A surface that mixes charged, polar and nonpolar side chains poses a problem of matching: a binder must cover the nonpolar groups without stripping water from polar ones for which it offers no partner. The site here is such a surface, formed from helices, strands and loops of an Actinomycetes protein containing an Activator of Hsp90 ATPase homologue 1/2-like C-terminal domain. The binder is a nanobody of 123 residues.

Target sequence: MDTTIDREIVISRVIDAAPALVFEAFTTVQHLSRWWGPDGFTTTTRSFEFRVGGEWEFVMHGPDGTDYPEWIVWTDIVAPERIVMLHGEHRDDPEAFESHLTFVPDGDRTRIEMRTVFPTPELRDRAIERHGALEGGRQTLDNLAVHVAEMAIARGER

Starting nanobody: QVQLVESGGGLAKPGGSLRLSCVATGTISYINAMGWYRQAPGKDRELVAEIDSDGNTLYADSVKGRFTISRDDAKNAVYLQMSDLKSEDTAVYYCNINILEYEGRSLDIYQYWGQGTRVTVSS

Predicted structure:
């Protein structure tokens, strides 16, 4: 019996690129700044270090001008297969959630799965109901797919 | 094994300029990104600027329009041209590089930091 199912969100997408290229979109702030977030959001980064135990401290700027402070710790990195991150509004946020990203080969493409595990079912439900996490997550993976397609064109990889 | 050597720090007056340099030495494969962070006393280290292998740049809001990052791949070097310096620019500046190593479908990721070069901006 899976003890996390009532407090998780799972979103997946097939991306038309090999796992290493899709994974590379997470490795620099220049990439992340171009694609991270739902439609209409932009980011401003204070600090970024892509390593186990490293952090990404940033602000998301919503399309209505609202700023959302964000704090991510990269808790596991197995390139190009898996990233685990702890995501909150500030360092040591007790409401932080865990996102588990897997990059599974699908022929010449990648099936990315984002499994987000909240501390409680109530926090999962709040993310869905108040913050639109299902549609926001889908838009974020769509924006990743667009950015990866641009990377592939620039590298001659399509 | 990679080592970073920063230089170019020192004392400047408000409105002045400095140019920081960082040279990477050792066995270097693919430098994914090169950048500068800074740390003022009692504060967390923060991003100043980064430049990727395609020449795309990103700057902290506090330095946009005043600082310019560039890289010279032949020398494995990154530079920070600092202009219109302000007292809040006083910090130790650290060079950082991100290296990717591809082996077939696998990739390894390495981060290297310099020892830091001090910049002081005071009247």
């Amino acid at each position: 019996m899976d003890t996390t199912i009532d407090r998780e969100i799972v979103i997946s997408r097939v991306i038309d690129a090999a796992p290493a290229l899709v994974f590379e979109a997470f490795t620099t702030v220049q990439h992340l700044s171009r694609w991270w977030g739902p439609d209409g959001f932009t980011t401003t980064t204070r600090s970024f270090e892509f390593r186990v135990g490293g952090e990404w401290e940033f602000v998301m700027h919503g399309p209505d001008g609202t700023d959302y402070p964000e704090w991510i710790v990269w808790t596991d990195i197995v390139a190009p297969e898996r990233i685990v991150m702890l995501h909150g509004e500030h360092r040591d946020d007790p409401e932080a959630f865990e996102s588990h990203l897997t990059f599974v080969p699908d022929g010449d493409r990648t099936r990315i799965e984002m499994r987000t595990v909240f501390p409680t079912p109530e926090l999962r439900d709040r993310a869905i109901e108040r913050h639109g996490a299902l549609e926001g997550g889908r838009q974020t993976l769509d924006n990743l797919a667009v950015h990866v397609a641009e990377m592939a064109i620039a590298r001659g990889e399509r | 094994q990679v080592q970073l050597v920063e230089s170019g720090g020192g004392l400047a007056k408000p409105g002045g300029s400095l140019r920081l340099s960082c040279v990477a030495t050792g066995t270097i494969s693919y430098i994914n990104a090169m950048g500068w962070y800074r740390q003022a006393p009692g504060k967390d280290r923060e991003l100043v600027a980064e430049i990727d292998s395609d020449g795309n740049t990103l700057y902290a809001d506090s330095v946009k329009g005043r600082f310019t990052i560039s890289r010279d791949d032949a020398k494995n070097a990154v530079y920070l041209q600092m202009s219109d310096l302000k007292s809040e620019d006083t910090a130790v500046y650290y060079c950082n590089i991100n290296i990717l190593e591809y082996e077939g479908r696998s990739l390894d990721i390495y981060q290297y930091w310099g020892q830091g070069t001090r910049v002081t901006v005071s009247s």

Numbering runs sequentially along each chain and follows no antibody convention. All structures, and the effect of every edit on binding, are computed predictions rather than measurements.

The first variant combines N56->R in the binder's CDR2 with L107->H in CDR3. N56 only grazes target Q30, whereas L107 rests against target F23 and A79. Set against the starting design, the variant is predicted to be a far weaker binder. It has no reliable pose, so its contacts are unknown. A polar ring may suit the nonpolar patch poorly, or the arginine may be at fault.

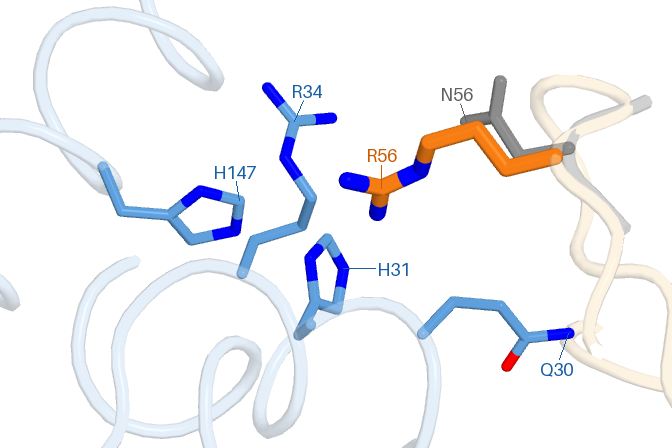
N56->R near target Q30, H31 and R34, laid onto the earlier pose, with the old side chain gray, the new one orange and target residues blue. In every panel, a dashed line is a polar contact in that particular model; only those that persist from model to model count as bonds in the text.

D52->T and L58->G both alter CDR2, where D52 brushes target Q30 and L58 covers target V29 and Q30. Following these edits, the modelled complex shows impaired binding. T52 presses against Q30, but G58 scarcely reaches it, and contacts shift elsewhere. Losing the leucine's nonpolar surface is a likely cost.

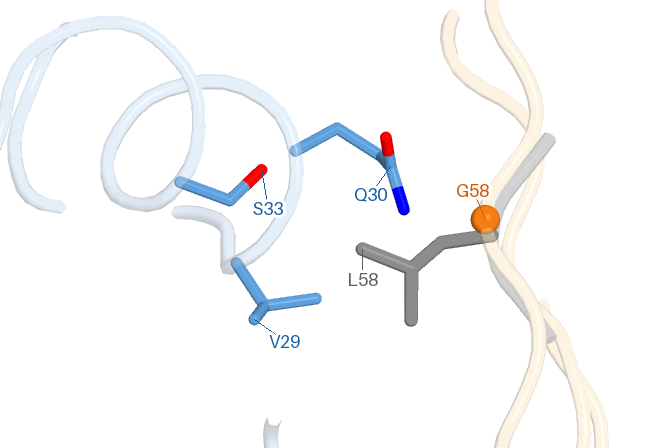
L58->G beside target V29, Q30 and S33.

In CDR3, Y102->W accompanies L107->N. Y102 lies against target A20 and hydrogen-bonds to target E24, while L107 covers target F23 and A79. The variant's predicted affinity is about the same as that of the starting design, which is retained. W102 moves to target P80, and N107 lies against A79 and hydrogen-bonds to its backbone. These contacts may offset those lost, suggesting that a polar residue at 107 is tolerable when it finds a partner.

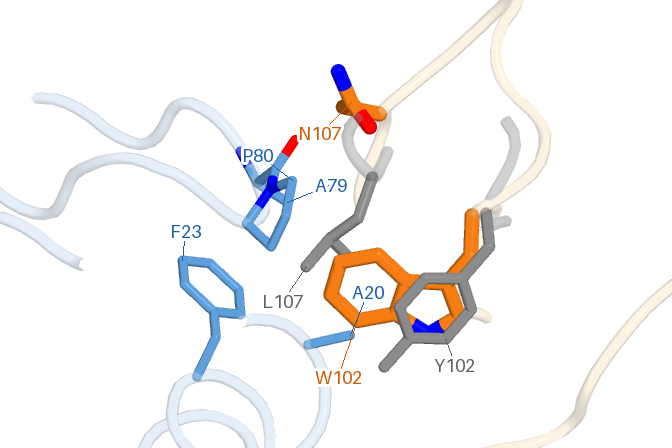
L107->N and Y102->W near target A20, F23, A79 and P80, with the old binder laid onto the new pose.

I51->E changes a CDR2 residue in faint contact with target Q30, and Q111->R a CDR3 residue that leans on target E49. On this prediction, the pair would make binding weaker. E51 remains marginal, and R111 only skims E49 and its neighbours, forming no salt bridge. Binder W113 also loses its hydrogen bond to E49. An opposite charge seems of little use without the geometry to pair it.

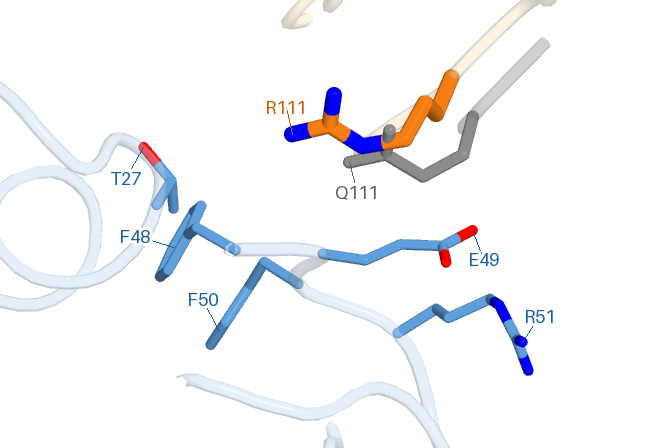
Q111->R among target T27, F48, E49, F50 and R51.

The next variant carries N32->H in CDR1 and E50->A in CDR2. N32 hydrogen-bonds to target T27, while E50 lies against target Q30 and bonds to it through its own backbone. With both edits in place, predicted binding is far weaker than for the starting design. No dependable pose emerges. Histidine may not reproduce the asparagine's bond, and alanine offers Q30 little surface, but the effects cannot be separated.

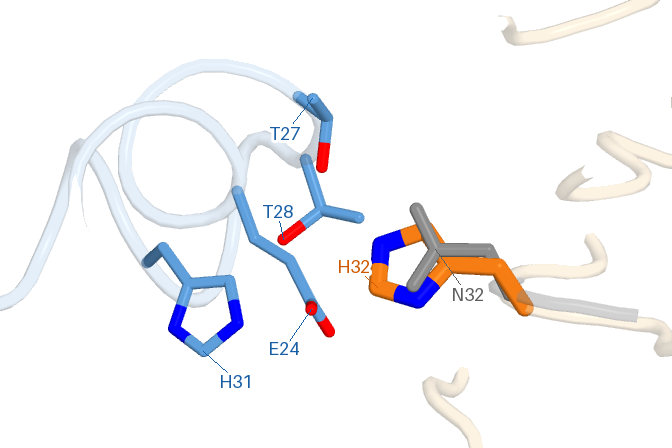
N32->H near target E24, T27, T28 and H31, laid onto the earlier pose.

N32->I replaces the same partner of target T27, now alongside R105->L, at a CDR3 position that lightly touches target A20 and P80. This variant is predicted to bind much more weakly than the starting design, and its placement is uncertain. An isoleucine side chain cannot form hydrogen bonds, so it could leave T27 unpaired, although the loss of the arginine may also matter.

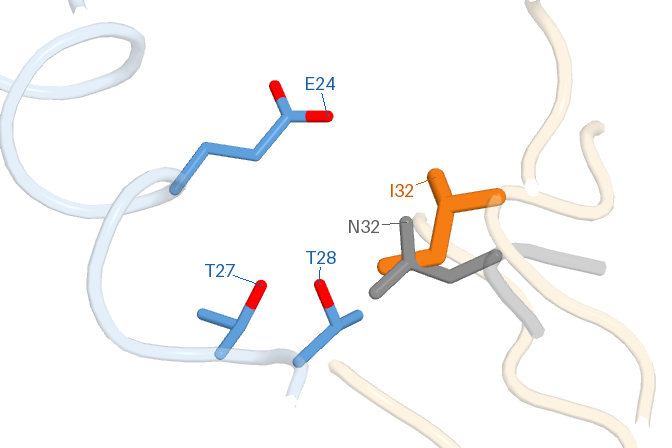
N32->I beside target E24, T27 and T28.

N32->T and R105->F again change the amide bonded to target T27 and the arginine at the edge of the site. Following these edits, the complex is predicted to show impaired binding. T32 merely brushes target E24 and T28, F105 grazes target P80, and binder W113 loses its bond to target E49. Threonine is polar but shorter than asparagine, so reach may matter at 32 as well as polarity.

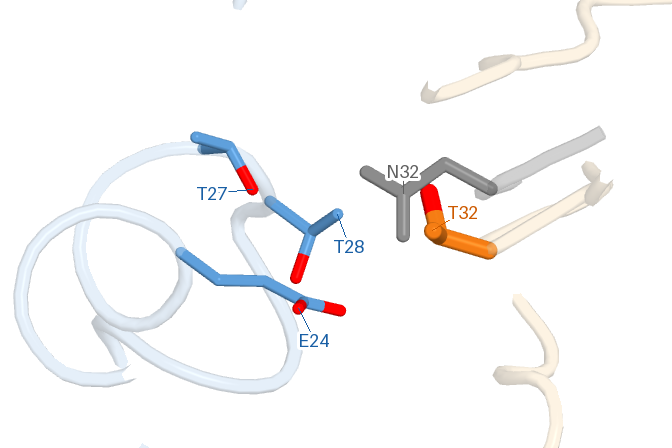
N32->T with target E24, T27 and T28.

Within CDR3, S106->N is paired with I109->Y. S106 hardly meets target P80, but I109 nestles against target F23, F50 and A79. The computed affinity is far lower than that of the starting design, and no trustworthy pose results. Plausibly, tyrosine is too large for the space among these nonpolar residues, and its hydroxyl would be costly to bury there.

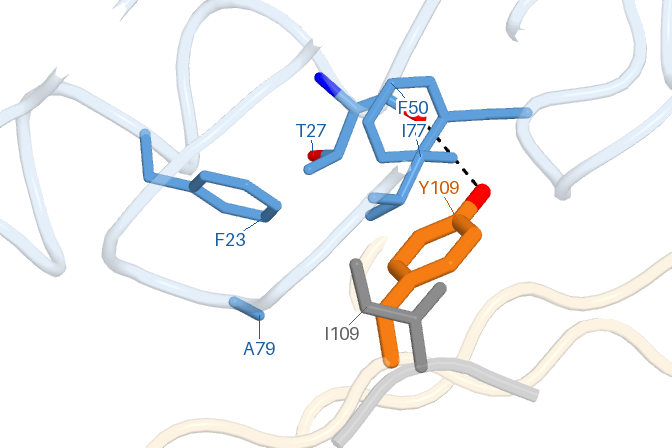
I109->Y among target F23, T27, F50, I77 and A79.

D54->Y alters a CDR2 residue just within reach of target R155, and L100->K a CDR3 residue resting on target E24. On this prediction, the edits would make binding much weaker. Lysine might seem a natural partner for E24, but there is no reliable pose to show such a pair. Losing the leucine's packing, or exchanging a small acid for a bulky ring near R155, could be responsible.

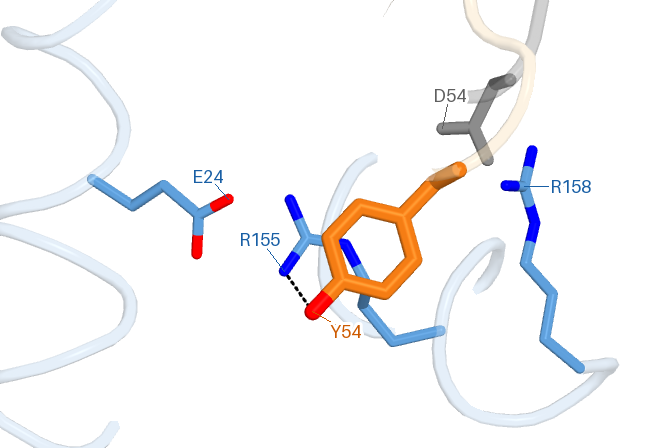
D54->Y with target E24, R155 and R158.

E50->K reverses the charge of a binder residue lying against target Q30, while N98->S shortens a CDR3 residue that skims target T27. With these in place, modelled binding is far weaker than for the starting design. The contacts cannot be assigned. A long, positive side chain may fit badly beside Q30, or N98 may help to shape its own loop.

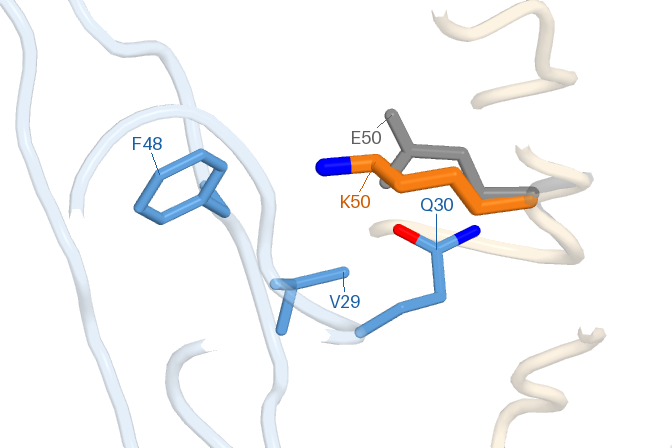
E50->K near target V29, Q30 and F48, laid onto the earlier pose.

I109->F and Q111->V change the isoleucine that meets target F23, F50 and A79 and the glutamine that meets target E49. Set against the starting design, this variant is predicted to be a much weaker binder, with no settled pose. Phenylalanine lacks tyrosine's hydroxyl, so bulk or shape is the simpler explanation for both results at 109, though each ring comes with a second edit.

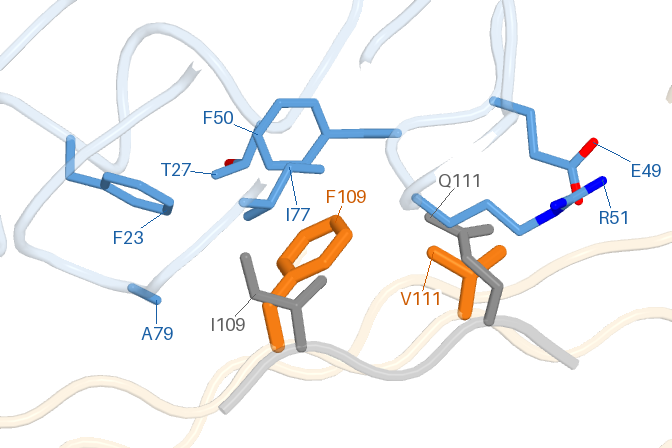
I109->F and Q111->V among target F23, E49, F50 and A79.

Two conservative edits follow, A33->S in CDR1 and D54->E in CDR2, at positions that graze target T28 and R155 respectively. The resulting complex shows impaired binding in the prediction. S33 still only grazes T28, and E54 makes glancing contact with target M151, A154 and R155. The contacts do not explain the loss.

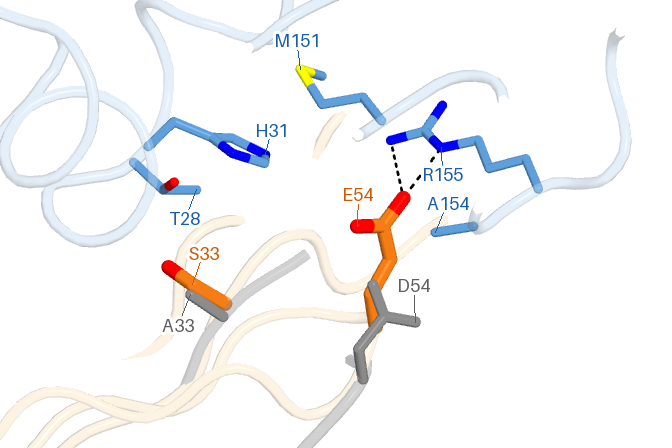
D54->E and A33->S near target T28, M151, A154 and R155.

S106->H and L107->K alter adjacent CDR3 residues, the first at the fringe of target P80 and the second seated on target F23 and A79. The variant's expected affinity is far below that of the starting design, and its position on the target is unresolved. Drawing a charged amine out of water onto a nonpolar patch is a likely penalty, to which the larger residue at 106 may add.

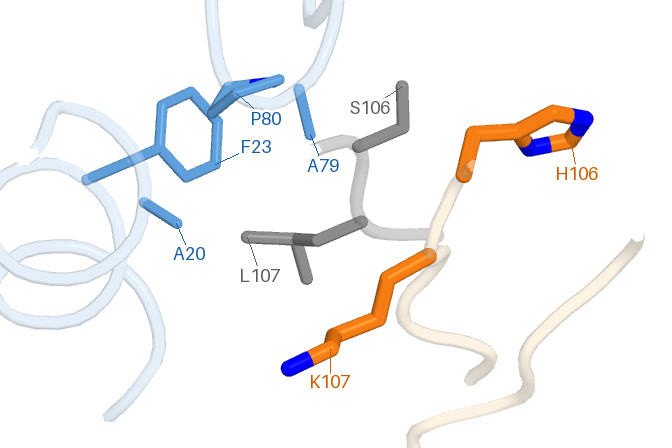
L107->K and S106->H near target A20, F23, A79 and P80, laid onto the earlier pose.

In CDR2, E50->T comes with G55->D. E50 meets target Q30 through packing and a backbone hydrogen bond, while G55 has no lasting contact with the target. On this prediction, the edits would make binding far stronger, and both are carried forward in the best design so far. T50 hydrogen-bonds to Q30, as does the backbone of binder N56, although binder Y37 loses contact with target S47. A short hydroxyl side chain may let the loop settle around the glutamine's amide in a way that alanine, lysine and glutamate do not. D55 does not engage the target, but an effect on loop shape cannot be excluded.

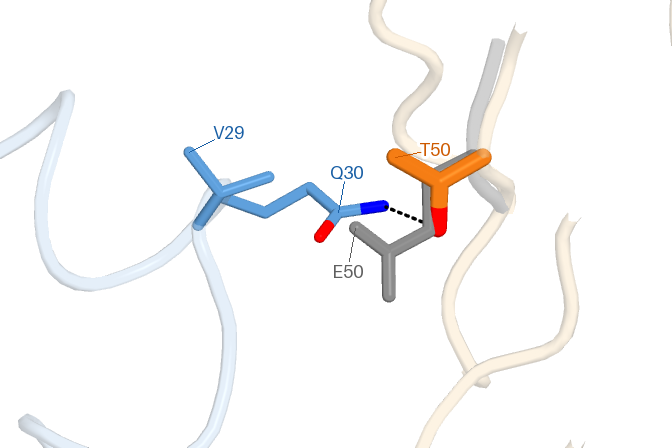
E50->T beside target V29 and Q30.

On this new background, D52->T is combined with Y102->R. D52 now lies against target Q30, and Y102 still touches target A20 and bonds to target E24. With these edits in place, predicted binding is far weaker than for the best design so far. T52 contacts target T28 and Q30, but R102 finds no steady partner. The lost tyrosine contacts are a plausible cause, though both variants containing T52 fare worse and it may share the blame.

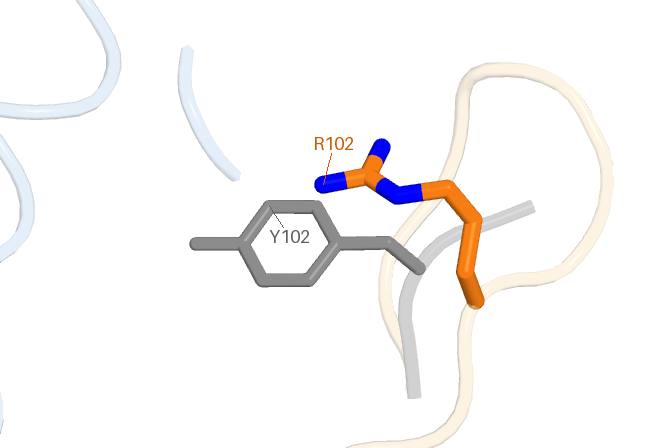
Y102->R, with the old binder laid onto the new pose and no target residue close enough to be drawn.

N56->F and L107->F put aromatic rings in CDR2 and CDR3. N56 bonds to target Q30 through its backbone, and L107 at this stage covers target A20, F23 and A79. The variant is predicted to be a stronger binder than the best design so far, and takes its place. F56 keeps the backbone bond and adds packing against target Q30 and R34, while F107 extends the leucine's contacts to target E24. Binder S106 gains a hydrogen bond to the backbone of A79, as binder Y102 and I109 give up contact with A20 and F23 respectively. Broader coverage by either ring, or both, probably accounts for the gain.

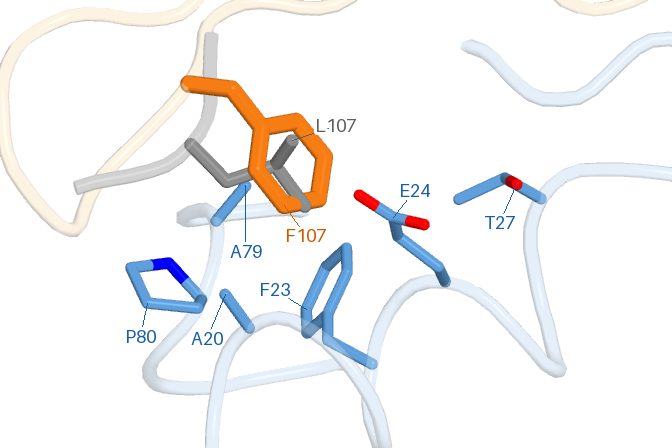
L107->F among target A20, F23, E24 and A79.

S106->A and F107->P then replace the serine bonded to the backbone of target A79 and the ring spread over target A20, F23, E24 and A79. Following these edits, the modelled complex shows greatly impaired binding relative to the best design so far. A106 only brushes target A79 and P80, and P107 retains just F23 and A79. New contacts elsewhere apparently cannot repay the lost bond and surface, and proline may also distort the loop.

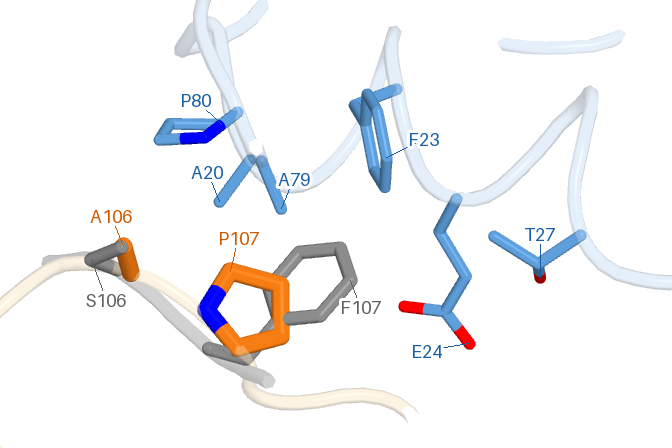
F107->P and S106->A near target A20, F23, E24, A79 and P80.

The best design overall carries E50->T, G55->D, N56->F and L107->F. Its interface is modelled with confidence, and it is predicted to bind far more strongly than the starting nanobody.

Final sequence: QVQLVESGGGLAKPGGSLRLSCVATGTISYINAMGWYRQAPGKDRELVATIDSDDFTLYADSVKGRFTISRDDAKNAVYLQMSDLKSEDTAVYYCNINILEYEGRSFDIYQYWGQGTRVTVSS

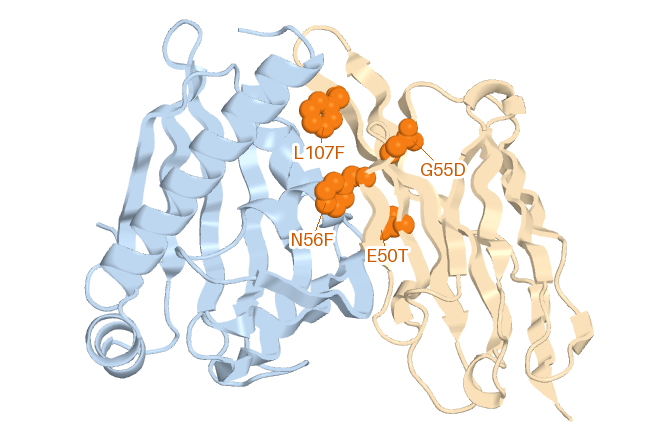
The whole final complex, with the target pale blue, the binder pale orange and the side chains that differ from the start as orange spheres.

Because the edits come in pairs, preferences at single positions remain inferences. Around target V29, Q30 and R34, the predictions favor a CDR2 that both bonds to the glutamine and encloses it, with a small hydroxyl side chain at 50, an aromatic ring at 56 and leucine at 58. Over target A20, F23, F50 and A79, they favor a CDR3 with phenylalanine at 107, a compact aliphatic residue at 109 and serine at 106 to bond to the target's backbone.

They also favor keeping the binder's polar anchors: N32 to target T27, Y102 to target E24, and Q111 to target E49 and F50. The unedited framework contributes too, with Y37 and L47 bonding to the backbone of target F48 and R46, W113 bonding to target E49, and D44 forming a salt bridge with target R91.

The predictions disfavor variants that replace binder N32, put a ring at 109, remove the side chain at 58, or place histidine, lysine or proline at 107. Every variant that introduces lysine or arginine is predicted to bind more weakly, even where a target glutamate lies nearby. This site appears to reward close fit and well-placed neutral hydrogen bonds more than added positive charge.